# A nanobody against a tellurite methyltransferase

Our target is a tellurite methyltransferase from Planctomycetia, or possibly one domain of it. The site spans helices, strands and loops, and mixes charged side chains with hydrophobic ones.

Here is the target sequence: MSDVLGRETFESIYAGTPAWDIGRPQRALVEVADRVTGTVLDAGCGTGENALFFAGRGHPVLGIDFLEGPIMESRRKAEERGLDAEFARMDALTLLGLDRHFDTVIDSGLFHVFSDEDRARYVAGLAHVTSPGGRLFLL

And here is our starting binder, a 114-residue nanobody: QVQLVESGGGLVQAGGSLRLSCAASGSLSGVDQMGWYRQAPGKQRELVAAILSRGWTAYADSVKGRFTLSRDNAKNTVYLQMNSLKPEDTAVYYCNVLKGDDYWGQGTQVTVSS

Predicted complex (target, then binder):
């Protein structure tokens, strides 16, 4: 039996404040901030704290999440904080169909929730959207 | 506050084409995201095509190259041109607009027969 969390389980997690959503960027990403360059994709952005952290540092940022609640919250935070970050409701498994490339791609925990089959699709999508010489931070 | 009216669905043979239209009751300028989702029986609703807030487009991998999303802001209408249709494209297609709130059309059935 697969140990991958499904969409319904993700919706349940985001219905409350998940233990790992602390209302600010993950410490690991803050510590590597100097290695983040250029345009940034935050795959599985949740309520936007990591994306907003990098937007605040001047990076053009797109945050994606497949749930509308987190995306609407991320947009609300961006407006409140005066930060120029883009957020889209988008399934990370459709990254192969995104007509955009990024210098830095961030995954904070999303990689581990996919089945082996979906993970392969996700990795292909990440490779597609990563610019030549770009970087992936998988946390 | 925004009403979405879909049209253009129906029955078509494999290899055929359909054009879905979504007419909005209000302006589509300033929207955060707009496009089409679909839901086949027994499956989760999935993104088909979207225009993001800064004009970027995203397509489901299974439709890329066959489907084209466009909009006519003067008519407040979003279109989905669906070419080279396959039985796997059979689903209810939903227009979706994010503009401060999440707005959905009622859905239009597309059925592709072999």
């Amino acid at each position: 039996m697969s140990d991958v969390l499904g969409r319904e389980t993700f919706e349940s997690i985001y219905a409350g404040t998940p233990a790992w959503d602390i209302g600010r960027p993950q410490r690991a990403l803050v510590e590597v901030a100097d290695r983040v360059t250029g345009t940034v994709l935050d795959a599985g952005c949740g309520t936007g704290e990591n994306a907003l952290f990098f937007a605040g540092r001047g990076h053009p940022v797109l945050g994606i999440d497949f749930l509308e609640g987190p995306i609407m919250e991320s947009r609300r935070k961006a407006e409140e904080r005066g930060l120029d970050a883009e957020f889209a409701r988008m399934d990370a498994l459709t990254l192969l169909g995104l007509d955009r490339h990024f210098d830095t791609v961030i995954d904070s925990g999303l990689f581990h929730v996919f089945s082996d089959e979906d993970r392969a699709r996700y990795v292909a999508g990440l490779a597609h959207v990563t610019s030549p010489g770009g970087r992936l931070f998988l946390l | 506050q925004v009403q979405l009216v879909e049209s253009g669905g129906g029955l078509v043979q494999a290899g055929g084409s359909l054009r879905l239209s979504c007419a909005a009751s209000g302006s589509l300028s300033g929207v955060d995201q707009m496009g089409w989702y679909r839901q086949a029986p027994g499956k989760q609703r999935e993104l088909v095509a979207a225009i993001l807030s800064r004009g970027w487009t995203a397509y489901a991998d299974s439709v890329k190259g066959r489907f084209t999303l466009s909009r006519d802001n003067a008519k407040n209408t979003v279109y989905l041109q669906m070419n080279s249709l396959k039985p796997e494209d059979t689903a209810v297609y939903y227009c979706n607009v994010l503009k401060g709130d999440d707005y959905w059309g009622q859905g239009t059935q597309v059925t592709v027969s072999s």

We number each chain sequentially, without an antibody numbering scheme. All structures and binding effects here are computed rather than measured, so they may be mistaken. Each variant is made from, and compared with, the best design so far, which we call the parent sequence.

## Around the target's arginines and the Gly97 loop

We begin in CDR3 with L98F, which is predicted to be damaging. The binder's Leu98 rests against the target's Arg89, but with phenylalanine the model finds no reliable binding arrangement. A rigid ring may fit poorly among these long, charged side chains. We keep leucine.

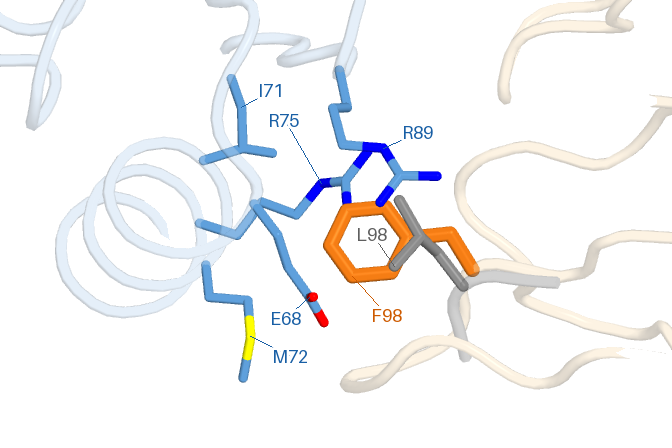
L98F near the target's Glu68, Met72, Arg75 and Arg89, with the old side chain gray, the new one orange and target residues blue. Each close-up shows one of several predicted models, with close polar atoms joined by dashes; the discussion ignores those that don't recur across predictions.

With D102V, also in CDR3, the modelled interaction gets much weaker. The binder's Asp102 forms a salt bridge with the target's Arg89 while lying close to the negative Glu68. The variant has no dependable pose, perhaps because a branched hydrophobic residue is ill suited to such polar surroundings.

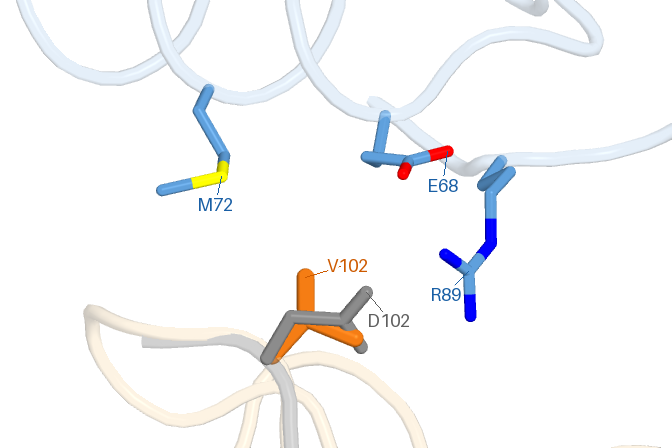
D102V laid onto the parent's pose, with the target's Glu68, Met72 and Arg89.

In CDR1, D32T is expected to give a much weaker binder. The nanobody's Asp32 lies against the target's Arg75, and with threonine the placement becomes uncertain. A negative charge may help beside that arginine, even without a salt bridge.

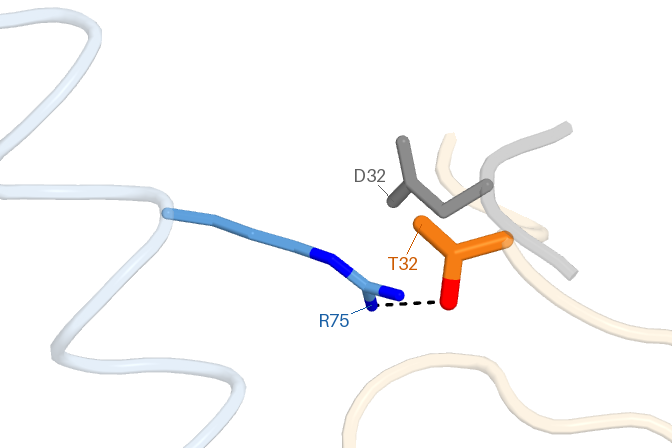
D32T beside the target's Arg75.

Y59E, in CDR2, weakens the modelled interaction. The binder's Tyr59 makes a backbone-to-backbone hydrogen bond with the target's Gly97. Glutamate could offer the same bond, so this contact does not explain why the variant fails to dock convincingly.

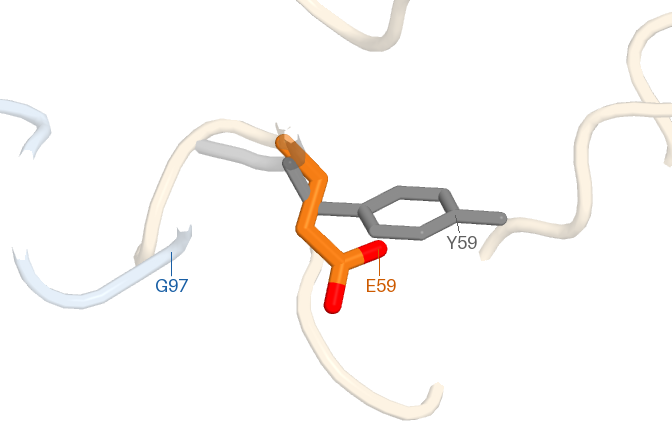
Y59E near the target's Gly97.

Next door, A58G is predicted to be very damaging. The binder's Ala58 touches the target's Met90, whereas the glycine variant cannot be placed reliably. Removing the methyl group probably costs hydrophobic contact and loosens the backbone.

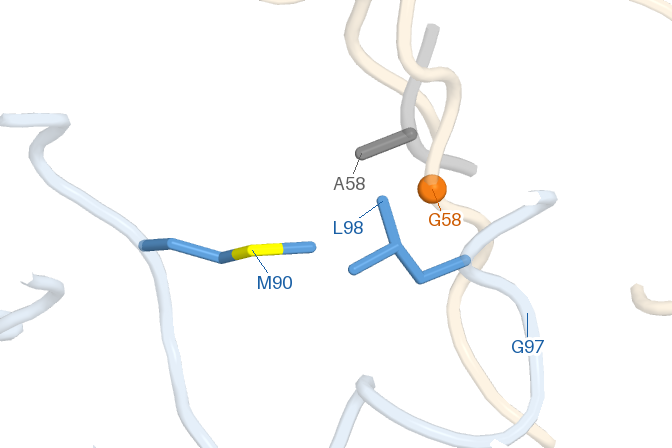
A58G with the target's Met90, Gly97 and Leu98.

Back in CDR3, L98Y makes the modelled interaction much weaker. Leucine's contact with the target's Arg89 again gives way to an uncertain pose. Tyrosine's hydroxyl does not rescue the ring, which suggests that aromatic bulk is the difficulty.

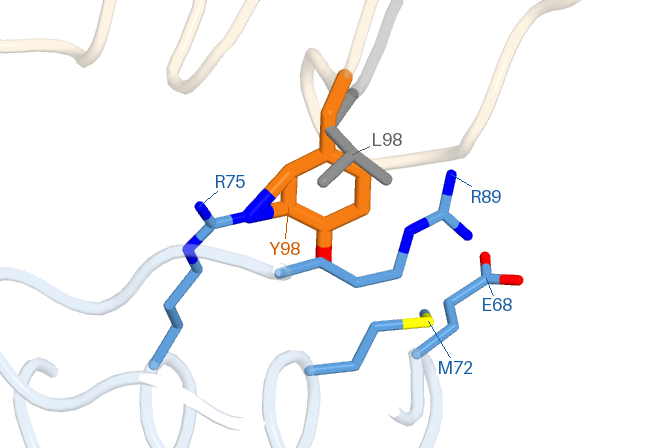
L98Y among the target's Glu68, Met72, Arg75 and Arg89.

The N96Q variant is expected to be a far weaker binder. Asn96, in CDR3, hydrogen-bonds to the target's Arg89. Glutamine carries the same amide on a longer stalk, yet yields no trustworthy complex, so the bond probably depends on exact reach.

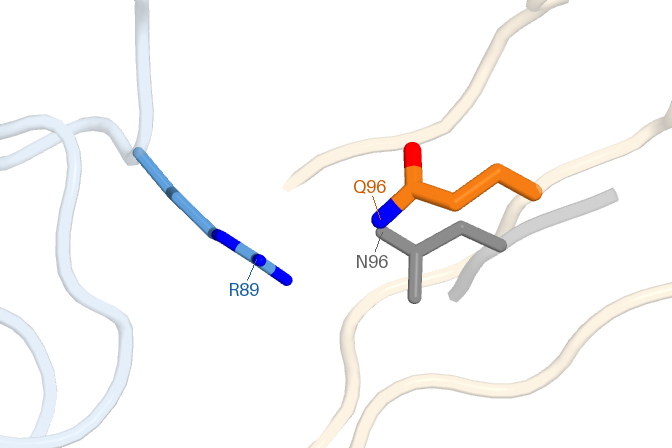
N96Q beside the target's Arg89.

L98D is predicted to be advantageous. Where leucine only leaned on the target's Arg89, aspartate forms salt bridges with both Arg75 and Arg89, and packs against Arg75 and Met72. A compact negative group between these arginines plausibly suits the spot better than leucine or either ring.

Other contacts shift too. The binder's Gln33 gains a hydrogen bond to the target's Arg75, its Tyr37 bonds to the backbone of Arg89, and its Ser53 backbone bonds to Glu86. Meanwhile, the binder's Asp102 gives up its salt bridge with Arg89. This variant becomes the parent sequence.

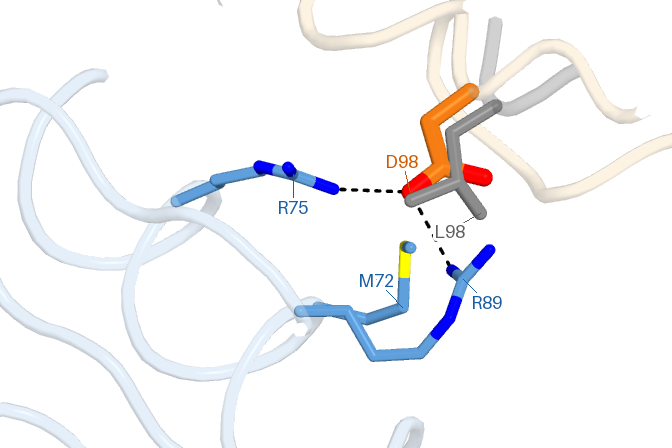
L98D with the target's Met72, Arg75 and Arg89.

## CDR1 and the neighbouring contacts

On this background, V31D greatly weakens the modelled interaction. Val31, in CDR1, has no consistent contact with the target, and the variant has no reliable pose. The contacts offer no explanation, though valine may help shape the loop.

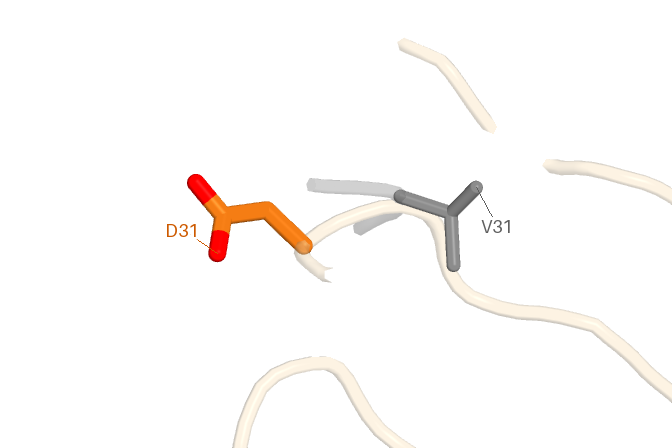
V31D laid onto the parent's pose, with no target residue close enough to show.

A58L is predicted to be tolerated, with little change either way. Leucine keeps alanine's contact with the target's Met90 and also reaches its Gly97 and Leu98. The binder's Asp102 regains its salt bridge with Arg89, but its Tyr37 loses the bond to that arginine's backbone, and its Asp61 loses a salt bridge with the target's Arg121. These gains and losses may cancel. Position 58 seems to need a side chain without rewarding a bigger one, and alanine stays.

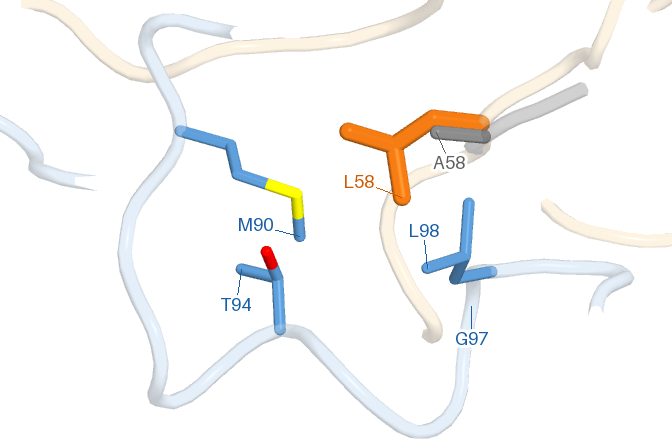
A58L with the target's Met90, Thr94, Gly97 and Leu98.

With Q33A, we expect a much weaker binder. Gln33, in CDR1, hydrogen-bonds to the target's Arg75 and to the backbone of Arg89. Alanine's side chain can do neither, which probably explains why the model no longer settles on a pose.

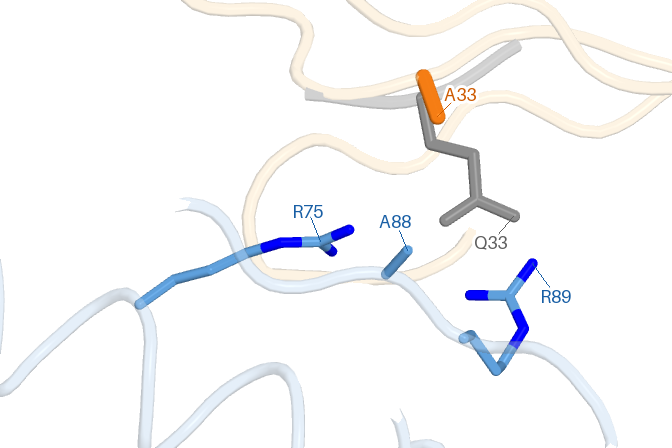
Q33A laid onto the parent's pose, with the target's Arg75, Ala88 and Arg89.

The modelled interaction gets stronger with D102N. In the parent sequence, the binder's Asp102 no longer bridges to the target's Arg89 but still presses against the like-charged Glu68. Asparagine keeps that contact without the charge. The likely benefit is relief from repulsion while retaining the polarity that valine lacked. We carry D102N forward alongside L98D.

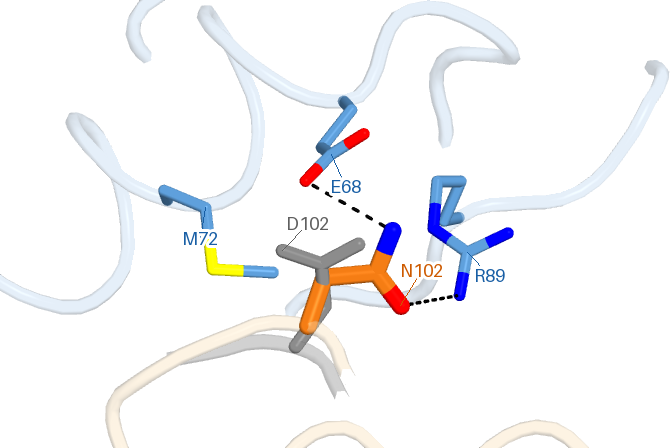
D102N with the target's Glu68, Met72 and Arg89.

Tried on this new parent sequence, V31D is again predicted to be highly damaging. The binder's Val31 still makes no lasting target contact, and aspartate leaves the docking uncertain, so any effect is presumably indirect.

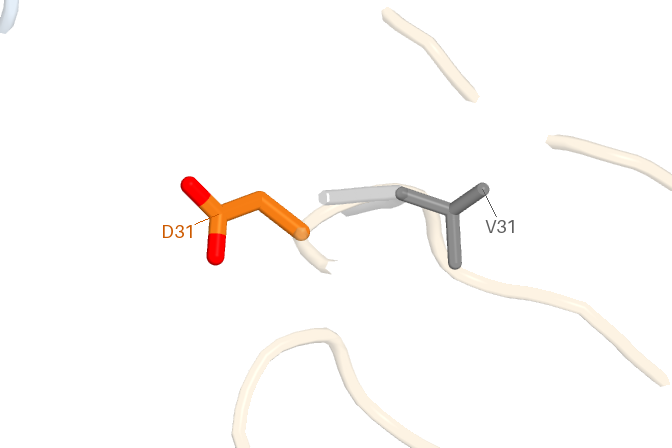
V31D laid onto the updated parent's pose, with no target residue within drawing range.

## The target's strands and the edges of the site

L52F, in CDR2, is expected to produce a much stronger binder. Phenylalanine sits on the target's Ala88, just as leucine did, and the new contacts come from a neighbour. The binder's Trp56 now packs against the target's Leu62, Ala88 and Met90, while its Ser53 and the backbone of its Arg54 lose hydrogen bonds to Glu86. The ring may help settle tryptophan onto this hydrophobic patch, a gain that seems to outweigh the lost bonds. L52F joins the parent sequence.

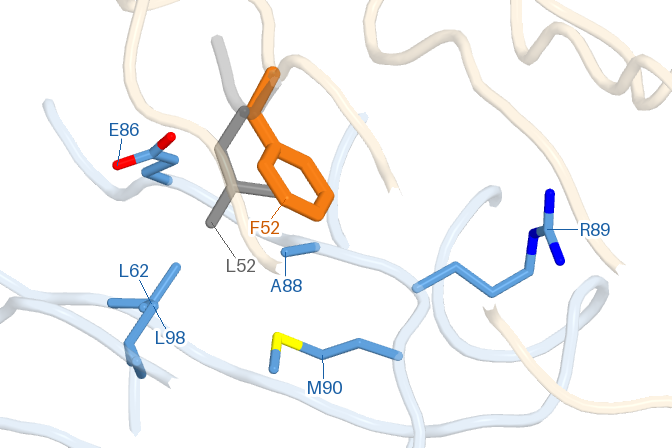
L52F with the target's Leu62, Glu86, Ala88 and Met90.

In CDR3, K99D makes the modelled interaction weaker. Neither lysine nor aspartate touches the target consistently. Elsewhere, the binder's Asp32 gains a salt bridge with the target's Arg75, and its Asn102 gains a hydrogen bond to Glu68. Those additions do not account for the decline, and they remind us that extra contacts need not improve a prediction. Lysine stays.

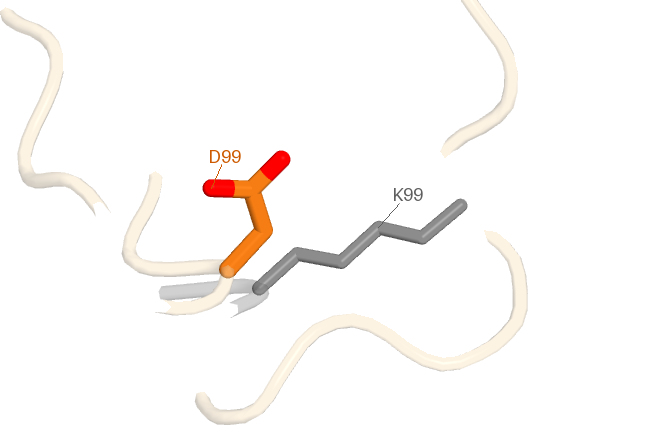
K99D, with no target residue near enough to appear.

F52Y is predicted to be severely damaging. The binder's Phe52 rests on the target's Ala88, and adding just a hydroxyl leaves no credible pose. That group may crowd the hydrophobic patch or be buried without a hydrogen-bonding partner. We retain phenylalanine.

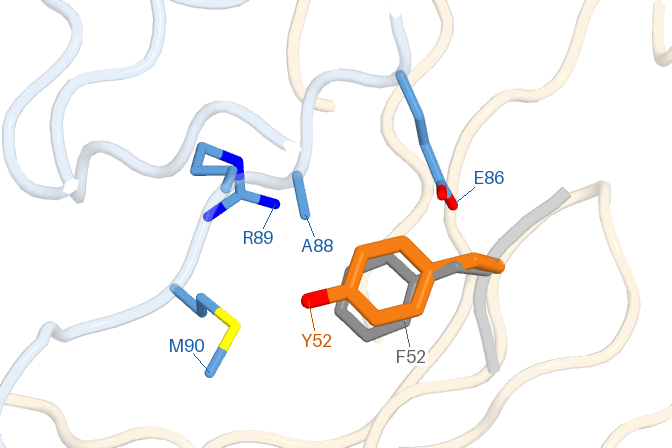
F52Y laid onto the parent's pose, with the target's Glu86, Ala88, Arg89 and Met90.

G100K, in CDR3, leaves the predicted binding about the same. Glycine and lysine both merely graze the target's Met72, so the long side chain probably points mostly into solvent. The mutation is not carried forward.

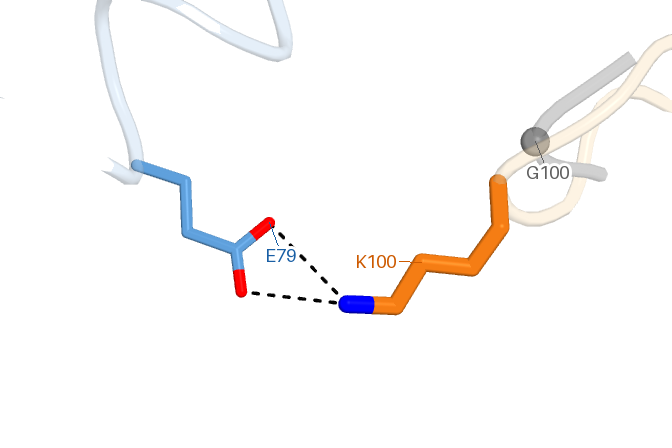
G100K near the target's Glu79.

With Phe52 in place, V31D is once more expected to give a far weaker binder. This time there is a pose to inspect, although position 31 still makes no stable target contact. The binder's Phe52 gains contact with the target's Met90, its Ala58 with Leu98, and its Tyr59 forms a backbone hydrogen bond with Gly97. But in CDR1, Asp32 loses its contact with the target's Arg75, and Gln33 loses both its bond to Arg75 and its packing on Arg89. This supports the idea that valine holds the loop in position for its neighbours. The parent sequence stands.

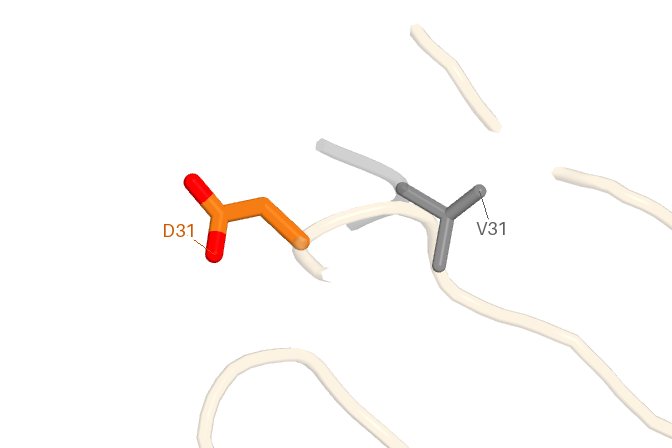
V31D with the parent laid onto the variant's pose and no target residue close enough to show.

## The whole interface

The best design carries L52F+L98D+D102N. It is expected to be a much stronger binder than the starting nanobody, and its interface is modelled with confidence.

Its sequence is: QVQLVESGGGLVQAGGSLRLSCAASGSLSGVDQMGWYRQAPGKQRELVAAIFSRGWTAYADSVKGRFTLSRDNAKNTVYLQMNSLKPEDTAVYYCNVDKGDNYWGQGTQVTVSS

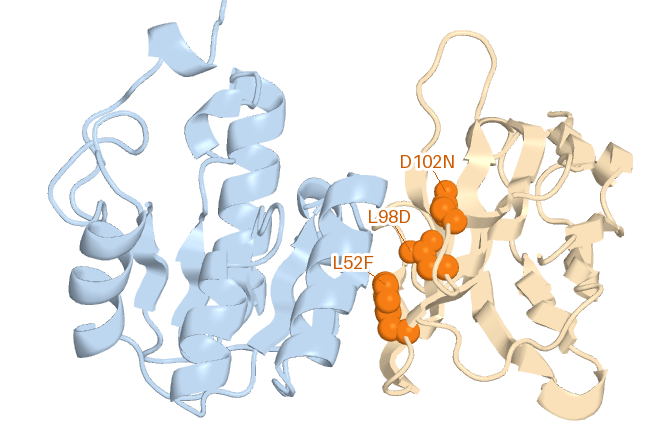
The complete complex, with the target pale blue, the binder pale orange and the side chains changed by L52F+L98D+D102N as orange spheres.

So what does this target want? Around its Arg75 and Arg89, the predictions favor negative and polar side chains of the right length. The binder's Asp98 bridges both arginines, Gln33 hydrogen-bonds to Arg75 and the Arg89 backbone, Tyr37 and Asn96 bond to Arg89, and Asp32 lies against Arg75. Beside the target's Glu68, they favor a neutral, polar asparagine at binder position 102.

Over the target's Leu62, Ala88 and Met90, the predictions favor hydrophobic aromatic packing from the binder's Phe52 and Trp56, with either alanine or leucine at position 58. The binder's Leu47 also touches Met90. Around the rim, its Arg54 pairs with the target's Asp84, its Lys64 with Asp99, and its Asp61 rests on Leu96, although no variant tests these residues or Trp56 directly.

On the binder, the predictions argue against aromatic rings at 98, tyrosine at 52, glycine at 58, valine at 102, a longer amide at 96, alanine at 33 and threonine at 32. They also discourage adding negative charge indiscriminately: it is favored between the target's arginines, but the binder's Val31, Tyr59 and Lys99 all fare better than their acidic replacements.